Researcher: The target is a DUF2147 domain-containing protein from Echinicola, possibly just one domain of it: MTKVKLLLFSINMFFIWPIMAQDGEEILGEWVTSDGTAKLEIEKEKDSFFARVVWLANPNENGAPKLDHQNADRSLRQRPILGLKIIKSLQYKDGKWVDGELYDPESGETYSCQLKLDDKGVLEVRGYLGMPVFGRSVFWNRAK

The starting design is a 63-residue minibinder: MFFSMREMLKEILEELKKKPNSSSSYLIREIEKYLKEGNPSITIKAIRKALKEYYLEEKKKKQ

Backbone model:
Amino acid sequence: MTKVKLLLFSINMFFIWPIMAQDGEEILGEWVTSDGTAKLEIEKEKDSFFARVVWLANPNENGAPKLDHQNADRSLRQRPILGLKIIKSLQYKDGKWVDGELYDPESGETYSCQLKLDDKGVLEVRGYLGMPVFGRSVFWNRAK
Amino acid sequence: MFFSMREMLKEILEELKKKPNSSSSYLIREIEKYLKEGNPSITIKAIRKALKEYYLEEKKKKQ
């Protein structure tokens, strides 16, 4: 039943962390991919979490915005990558964000997804097929 | 945050081979077939389906 008290670096410049802080809300905000090429905004809607592309290091291709060209659905290929919801439907359970969907516009592939936040504040984003063991992880850092 | 399906399948194959059993041998063969053939479009849907079926069987064993 332990609440998320792991914002130890926040240093309590304020009074005690409010009890009404929602479970799993520590991942909200802006994150940058480990290679520095994209920033994602994690937001919550009702009881689920999603991530949206809010910045790209290279947002244009041939003088126009990069588009979702690899999408299997032809009708979606003309939408910009900037602004896309690439992770959705995450549910916070037992210290993890699980049961999500991850869309990778670079490959056009969709994966199951779960996130974990380590004690150093690094966000592990795991995309997988079928079971979490059948997957790969990338790591995001909180944007400064 | 970008993935390669071939790279992911190579990693999955390595995991399955570490502790093979009768329920994983079919899946191992299908992934190896996908990685060796020059027409990968024919098998990726089958591999996704096989991974889901493998997962459901493993889940059922825990019940």

What is the site like?

Modeller: It spans target strands bearing L102, Y111 and R136, the nearby acids D104, E106 and E109, and a greasy loop with L129, M131 and F134. The binder meets it with its N-terminal loop and helices 1 and 3. All structures and binding outcomes here are computed, not measured.

Researcher: The first trial is F to T at position 3. How does it compare with the parent sequence, the best design so far?

Modeller: It is about level by the score, so the parent stays. Binder F3 lies against target L102, Y111, G127, R136 and V138. The smaller threonine touches R136 and makes a backbone hydrogen bond to Y111 instead of D104. The binder shifts, and new contacts from its F2, M5 and L9 may compensate.

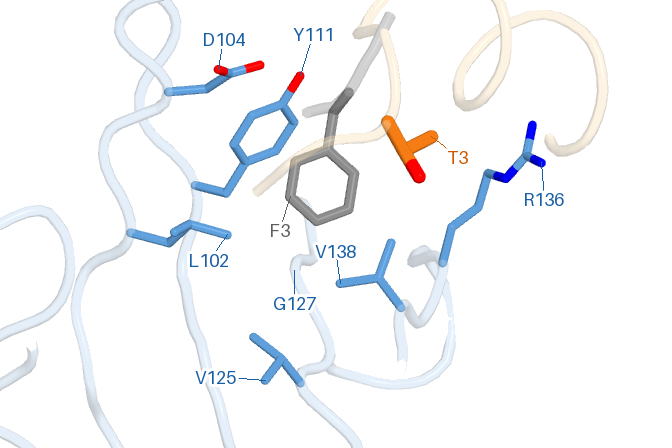
F to T at position 3 near target L102, Y111 and R136, with the old side chain gray, the new orange and target residues blue. Only one of the repeated predictions is pictured each time, with dashes for its possible hydrogen bonds; a bond that most other predictions lack is treated as absent in the text.

Researcher: What about R to K at position 48 with Y to W at position 54?

Modeller: The score hardly moves, and neither is kept. In helix 3, lysine trades the arginine's salt bridge with target E109 for contact with L129 and a hydrogen bond to the T110 backbone. Tryptophan rests on target F134, as tyrosine does. That salt bridge looks dispensable.

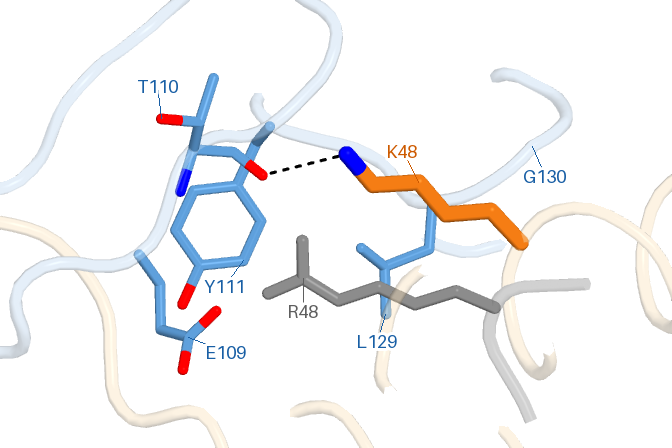
R to K at position 48, beside target E109, T110 and L129.

Researcher: And F to R at position 2 with Y to R at position 55?

Modeller: This roughly ties with the parent, which stays. Binder F2 leans on target D104, P105 and E106, whereas arginine only grazes the area, despite the acids there. Binder R55 still reaches target M131, perhaps with its aliphatic stem.

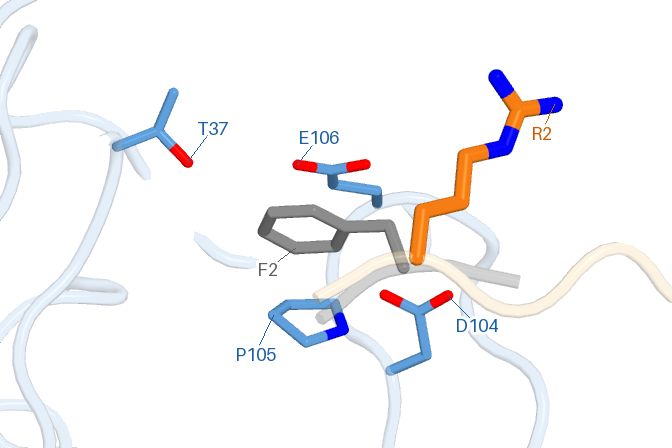
F to R at position 2, beside target D104, P105 and E106.

Researcher: Next is E to D at position 7 with L to Y at position 51.

Modeller: That is inferior by the score and is dropped. In the parent, binder E7 touches target R136, and L51 sits against target L129 and F134. The variant has no reliable placement. A bulky tyrosine could crowd the loop, but the shortened acid may also matter.

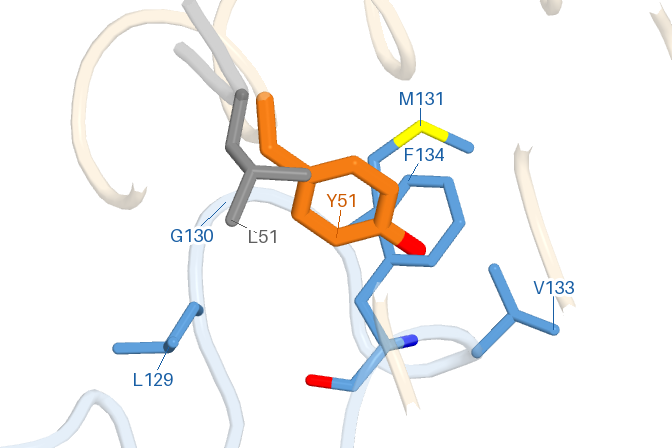
L to Y at position 51 near target L129 and F134, with the variant laid onto the earlier design's pose.

Researcher: Take F to Y at position 3, I to F at position 12 and Y to K at position 55.

Modeller: By the score these are inferior, so the parent stands. No trustworthy complex emerges. They add a hydroxyl near target L102 and Y111, a ring where binder I12 meets target L129 and F134, and a charge beside target M131. Any could be responsible.

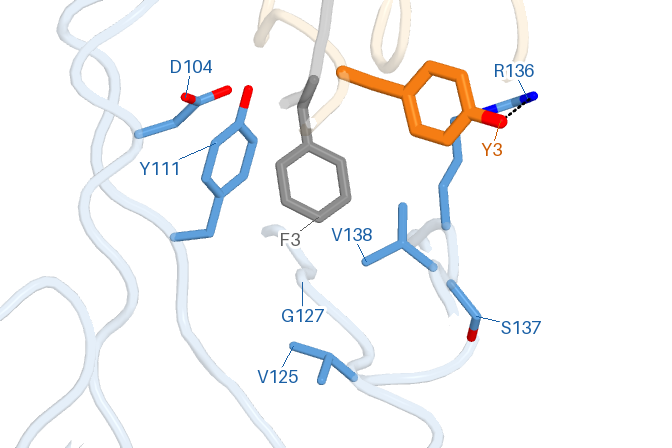
F to Y at position 3, near target Y111, G127 and R136.

Researcher: What follows from M to R at position 8, E to L at position 11 and R to N at position 48?

Modeller: Little change by the score, and none carries forward. Binder M8 nestles among target Y111, G127, L129, G135 and R136; arginine instead hydrogen-bonds to the G135 backbone. Leucine swaps the salt bridge with target R136 for contact with F134. Asparagine loses the bridge to target E109 but touches L129 and hydrogen-bonds to S112 and the G130 backbone. Gains may offset losses.

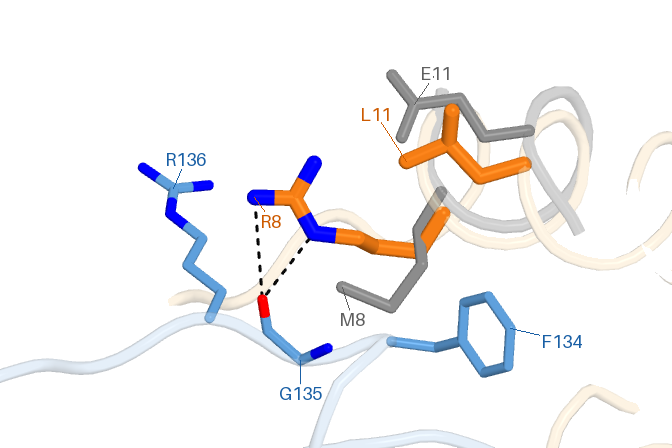
M to R at position 8 and E to L at position 11 near target F134, G135 and R136, with the old binder laid onto the new pose.

Researcher: And M to R at position 8 with E to N at position 11?

Modeller: This pair is inferior by the score and is discarded. The binder cannot be placed with confidence. Both the methionine's packing and the glutamate's bridge to target R136 are removed. Since binder R8 is tolerated alongside L11 and N48, its effect seems to depend on its partners.

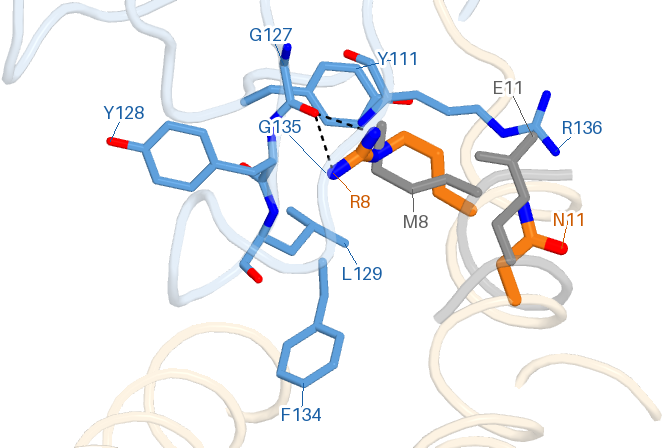
M to R at position 8 and E to N at position 11, near target Y111, F134 and R136.

Researcher: How does I to G at position 12 fare alone?

Modeller: It comes out about even, leaving the parent in place. Isoleucine touches target L129 and F134, while glycine merely brushes F134. Binder M5 and M8 pick up contacts with those residues, possibly covering for the missing side chain.

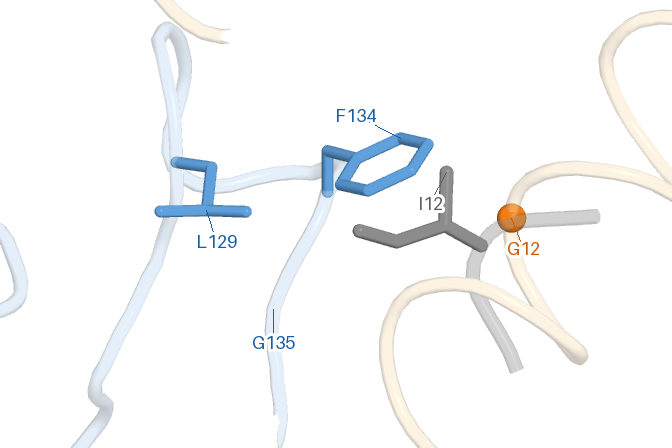
I to G at position 12, near target L129, F134 and G135.

Researcher: Then M to W at position 8 with R to K at position 48?

Modeller: The result is inferior by the score, and both are dropped. No dependable pose remains. Binder K48 is tolerated in the earlier pairing, so suspicion falls on tryptophan, which may be too large for the methionine's space between target Y111 and R136.

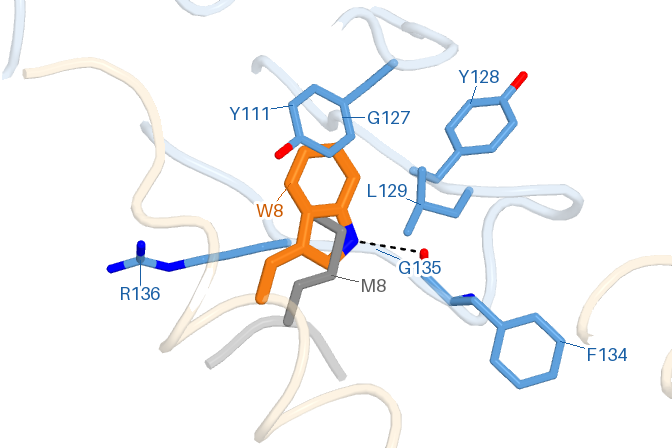
M to W at position 8, among target Y111, L129 and R136.

Researcher: What about M to F at position 8 with I to V at position 12?

Modeller: The score is essentially unchanged, as is the parent. Phenylalanine keeps target Y111, L129 and G135 and adds Y128, but loses G127 and R136. Valine holds target F134 while losing L129. A single ring apparently fits at position 8, at least beside a smaller neighbour.

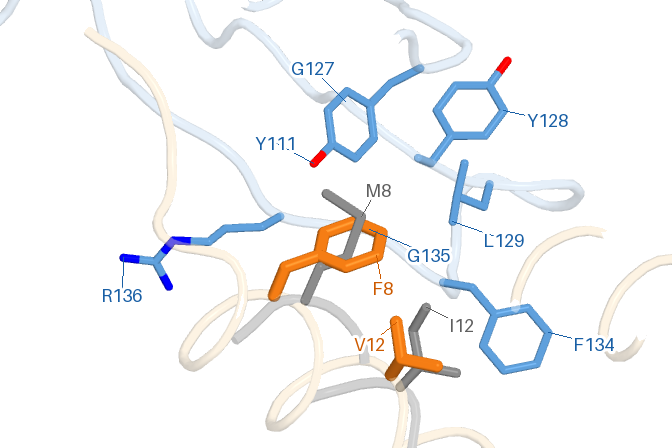
M to F at position 8 and I to V at position 12, near target Y111, L129 and F134.

Researcher: Now L to R at position 51 with Y to F at position 55.

Modeller: They are inferior by the score and go no further. The predicted docking becomes unreliable. Phenylalanine preserves the ring next to target M131, so the likelier cause is a charge replacing the leucine against target L129 and F134.

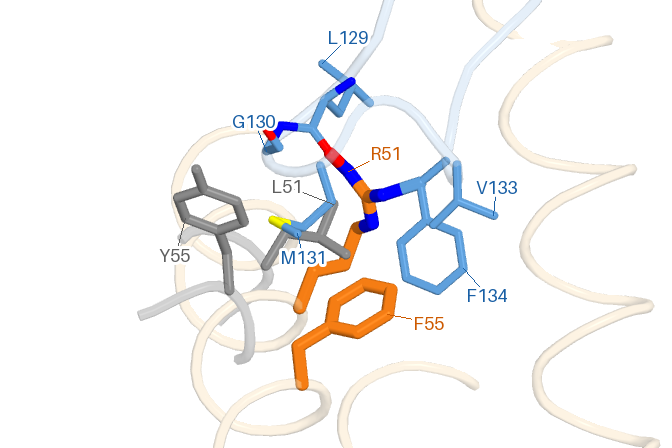
L to R at position 51 and Y to F at position 55, near target L129, M131 and F134.

Researcher: Consider K to I at position 19, S to A at position 24 and R to G at position 48.

Modeller: The variant is superior by the score and becomes the parent sequence. Binder loop positions 19 and 24 make no lasting target contact before or after. Glycine gives up the bridge to target E109 and just skims L129 and G130, while binder K52 gains target G130 and M131. Removing a long side chain may let helix 3 settle against the loop, but no mutation can be credited separately.

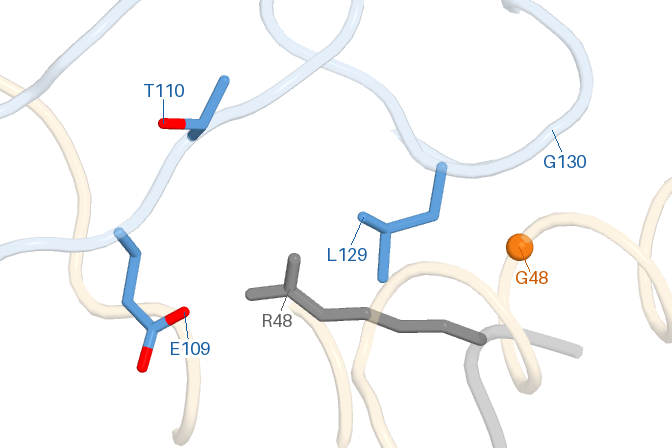
R to G at position 48, near target E109, L129 and G130.

Researcher: On that parent, what does L to I at position 51 do?

Modeller: It is inferior by the score, so leucine stays. Isoleucine keeps target F134 but loses L129, and binder Y55 slips off target V133. The two side chains are equal in size, so shape probably matters: isoleucine branches closer to the backbone.

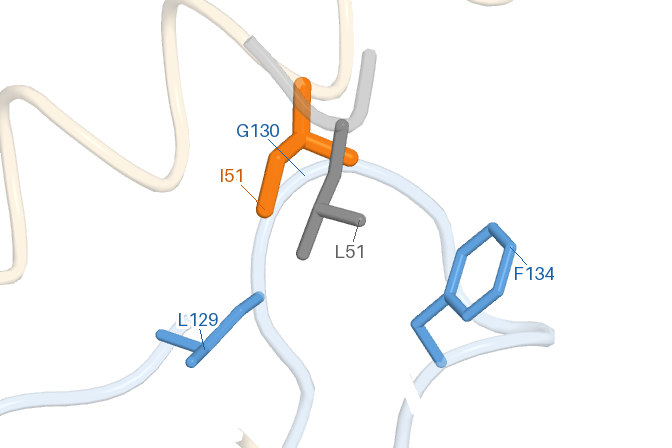
L to I at position 51, near target L129, G130 and F134.

Researcher: And E to K at position 7, L to M at position 51 and K to L at position 52?

Modeller: These are far inferior by the score and are rejected. There is no credible pose to inspect. The mutations put a positive charge near target R136, replace the leucine on target L129 and F134, and remove the lysine lying along G130 and M131. Their effects cannot be separated.

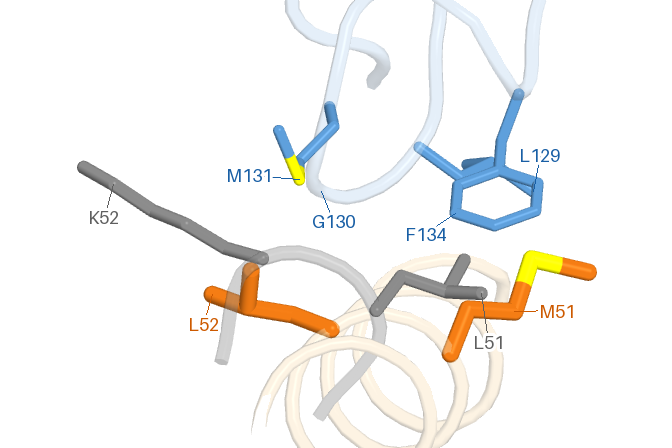
L to M at position 51 and K to L at position 52, near target L129, G130 and M131.

Researcher: What happens with M to S at position 1 and M to K at position 5?

Modeller: The pair is far superior by the score, and both enter the parent sequence. Binder M1 has a backbone hydrogen bond to target E106, whereas serine has no persistent contact. At the start of helix 1, M5 touches target E109, Y111 and L129; lysine concentrates on E109 and forms a salt bridge. That charge pairing is a plausible cause, though the serine may contribute.

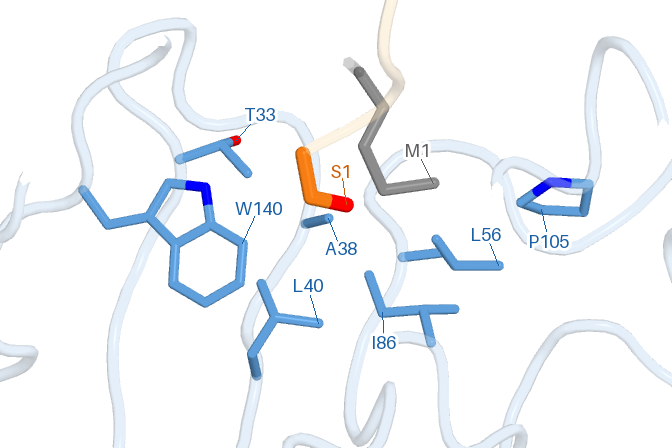
M to S at position 1, near target A38, I86 and P105.

Researcher: Next come S to F at position 1, K to W at position 5 and G to D at position 48.

Modeller: By the score this is far inferior, and the parent is retained. Phenylalanine newly reaches target A38, V53, L56, I86 and P105, while binder F2 loses P105. Aspartate touches target L129 and hydrogen-bonds to the G130 backbone. Tryptophan moves to target Y111, abandoning the E109 salt bridge. That loss may outweigh the added packing.

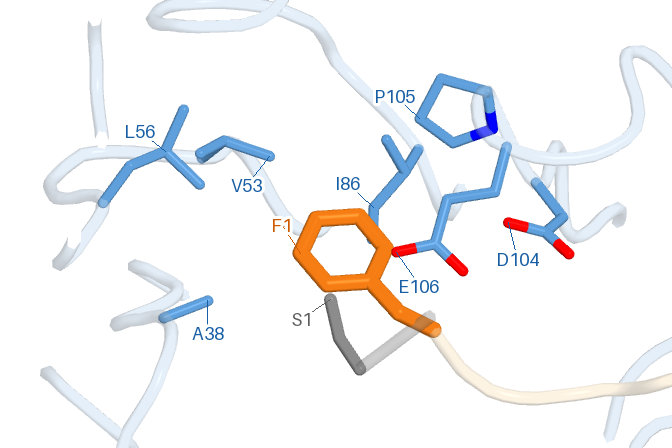
S to F at position 1, near target V53, I86 and P105.

Researcher: How about S to V at position 4?

Modeller: Valine is far inferior by the score, so serine remains. The serine only grazes target R136 and valine has no stable contact, which hardly explains the drop. Serine just before a helix often caps it with a hydrogen bond that valine's side chain cannot make. Losing such a cap might disturb the binder's N-terminal loop, where F2 does leave target P105.

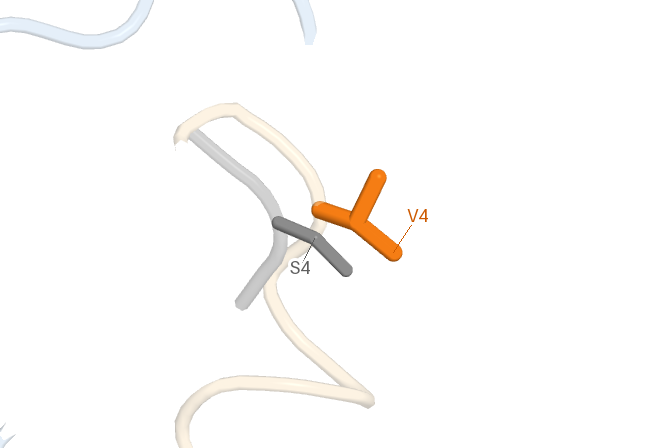
S to V at position 4, with no target residue close enough to be drawn.

Researcher: And E to R at position 7, I to M at position 44 and Y to L at position 55?

Modeller: Together they are far inferior by the score, and none is adopted. Arginine still touches target R136 but brings like charges together. In helix 3, methionine keeps target E109 and Y111 but loses L129, and leucine keeps target M131 and F134 but loses V133. Repulsion and thinner packing could both contribute.

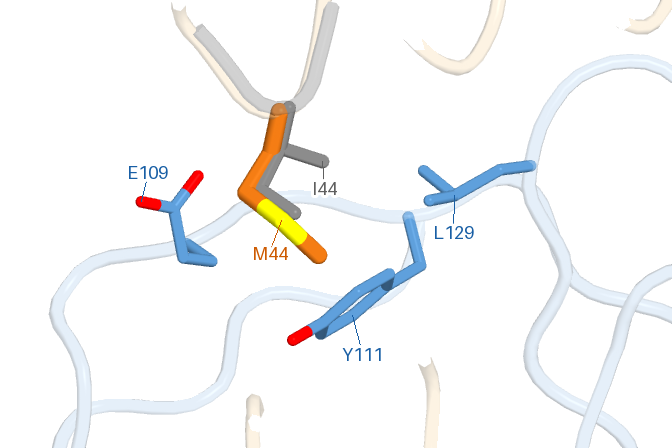
I to M at position 44, near target E109, Y111 and L129.

Researcher: What about F to M at position 3?

Modeller: Methionine is superior by the score and is carried forward. It retains target L102, Y111 and R136, exchanging G127 for V138. Binder F2 gains a backbone hydrogen bond to target D104, S1 reaches E106, and M8 reaches G127. A flexible hydrophobic chain may let these neighbours seat better.

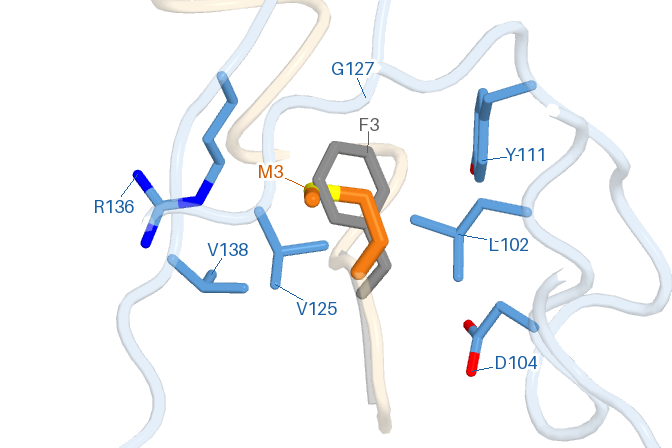
F to M at position 3, near target L102, Y111, R136 and V138.

Researcher: Which design is best overall?

Modeller: That last variant, far superior to the start by the score and with a confidently predicted interface: SFMSKREMLKEILEELKKIPNSSASYLIREIEKYLKEGNPSITIKAIGKALKEYYLEEKKKKQ

It carries binder S1, M3, K5, I19, A24 and G48.

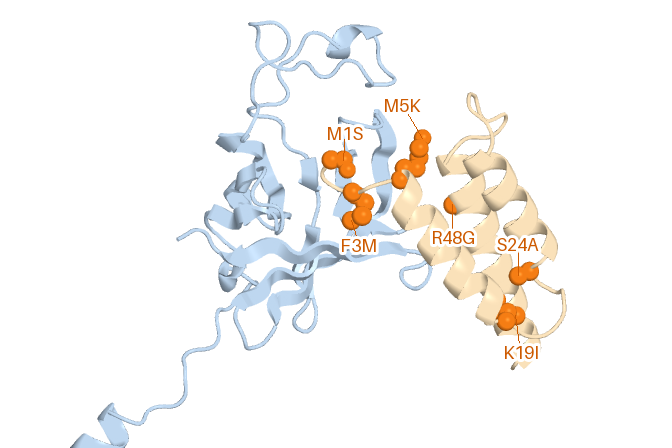
The whole final complex, with the target pale blue, the binder pale orange and side chains that differ from the start as orange spheres.

Researcher: So what does this target want from a binder?

Modeller: The predictions favor hydrophobic packing flanked by matched charges. Binder F2 covers target A38, L40, V53, I86 and P105, flexible M3 and M8 lie between target Y111 and R136, and I44 meets Y111 and L129. Binder L51 and Y55 cover the greasy loop, helped by I12 and K52. Binder K5 pairs with target E109, and E11 with R136, with E7 alongside. Serine at position 4 and leucine at 51 have direct support from single mutations, so avoid valine and isoleucine there, respectively. On weaker evidence from combined mutations, the predictions favor serine at position 1 and glycine at 48, and disfavor tryptophan at 5 or 8, a positive charge at 7, and bulky or charged residues at 51.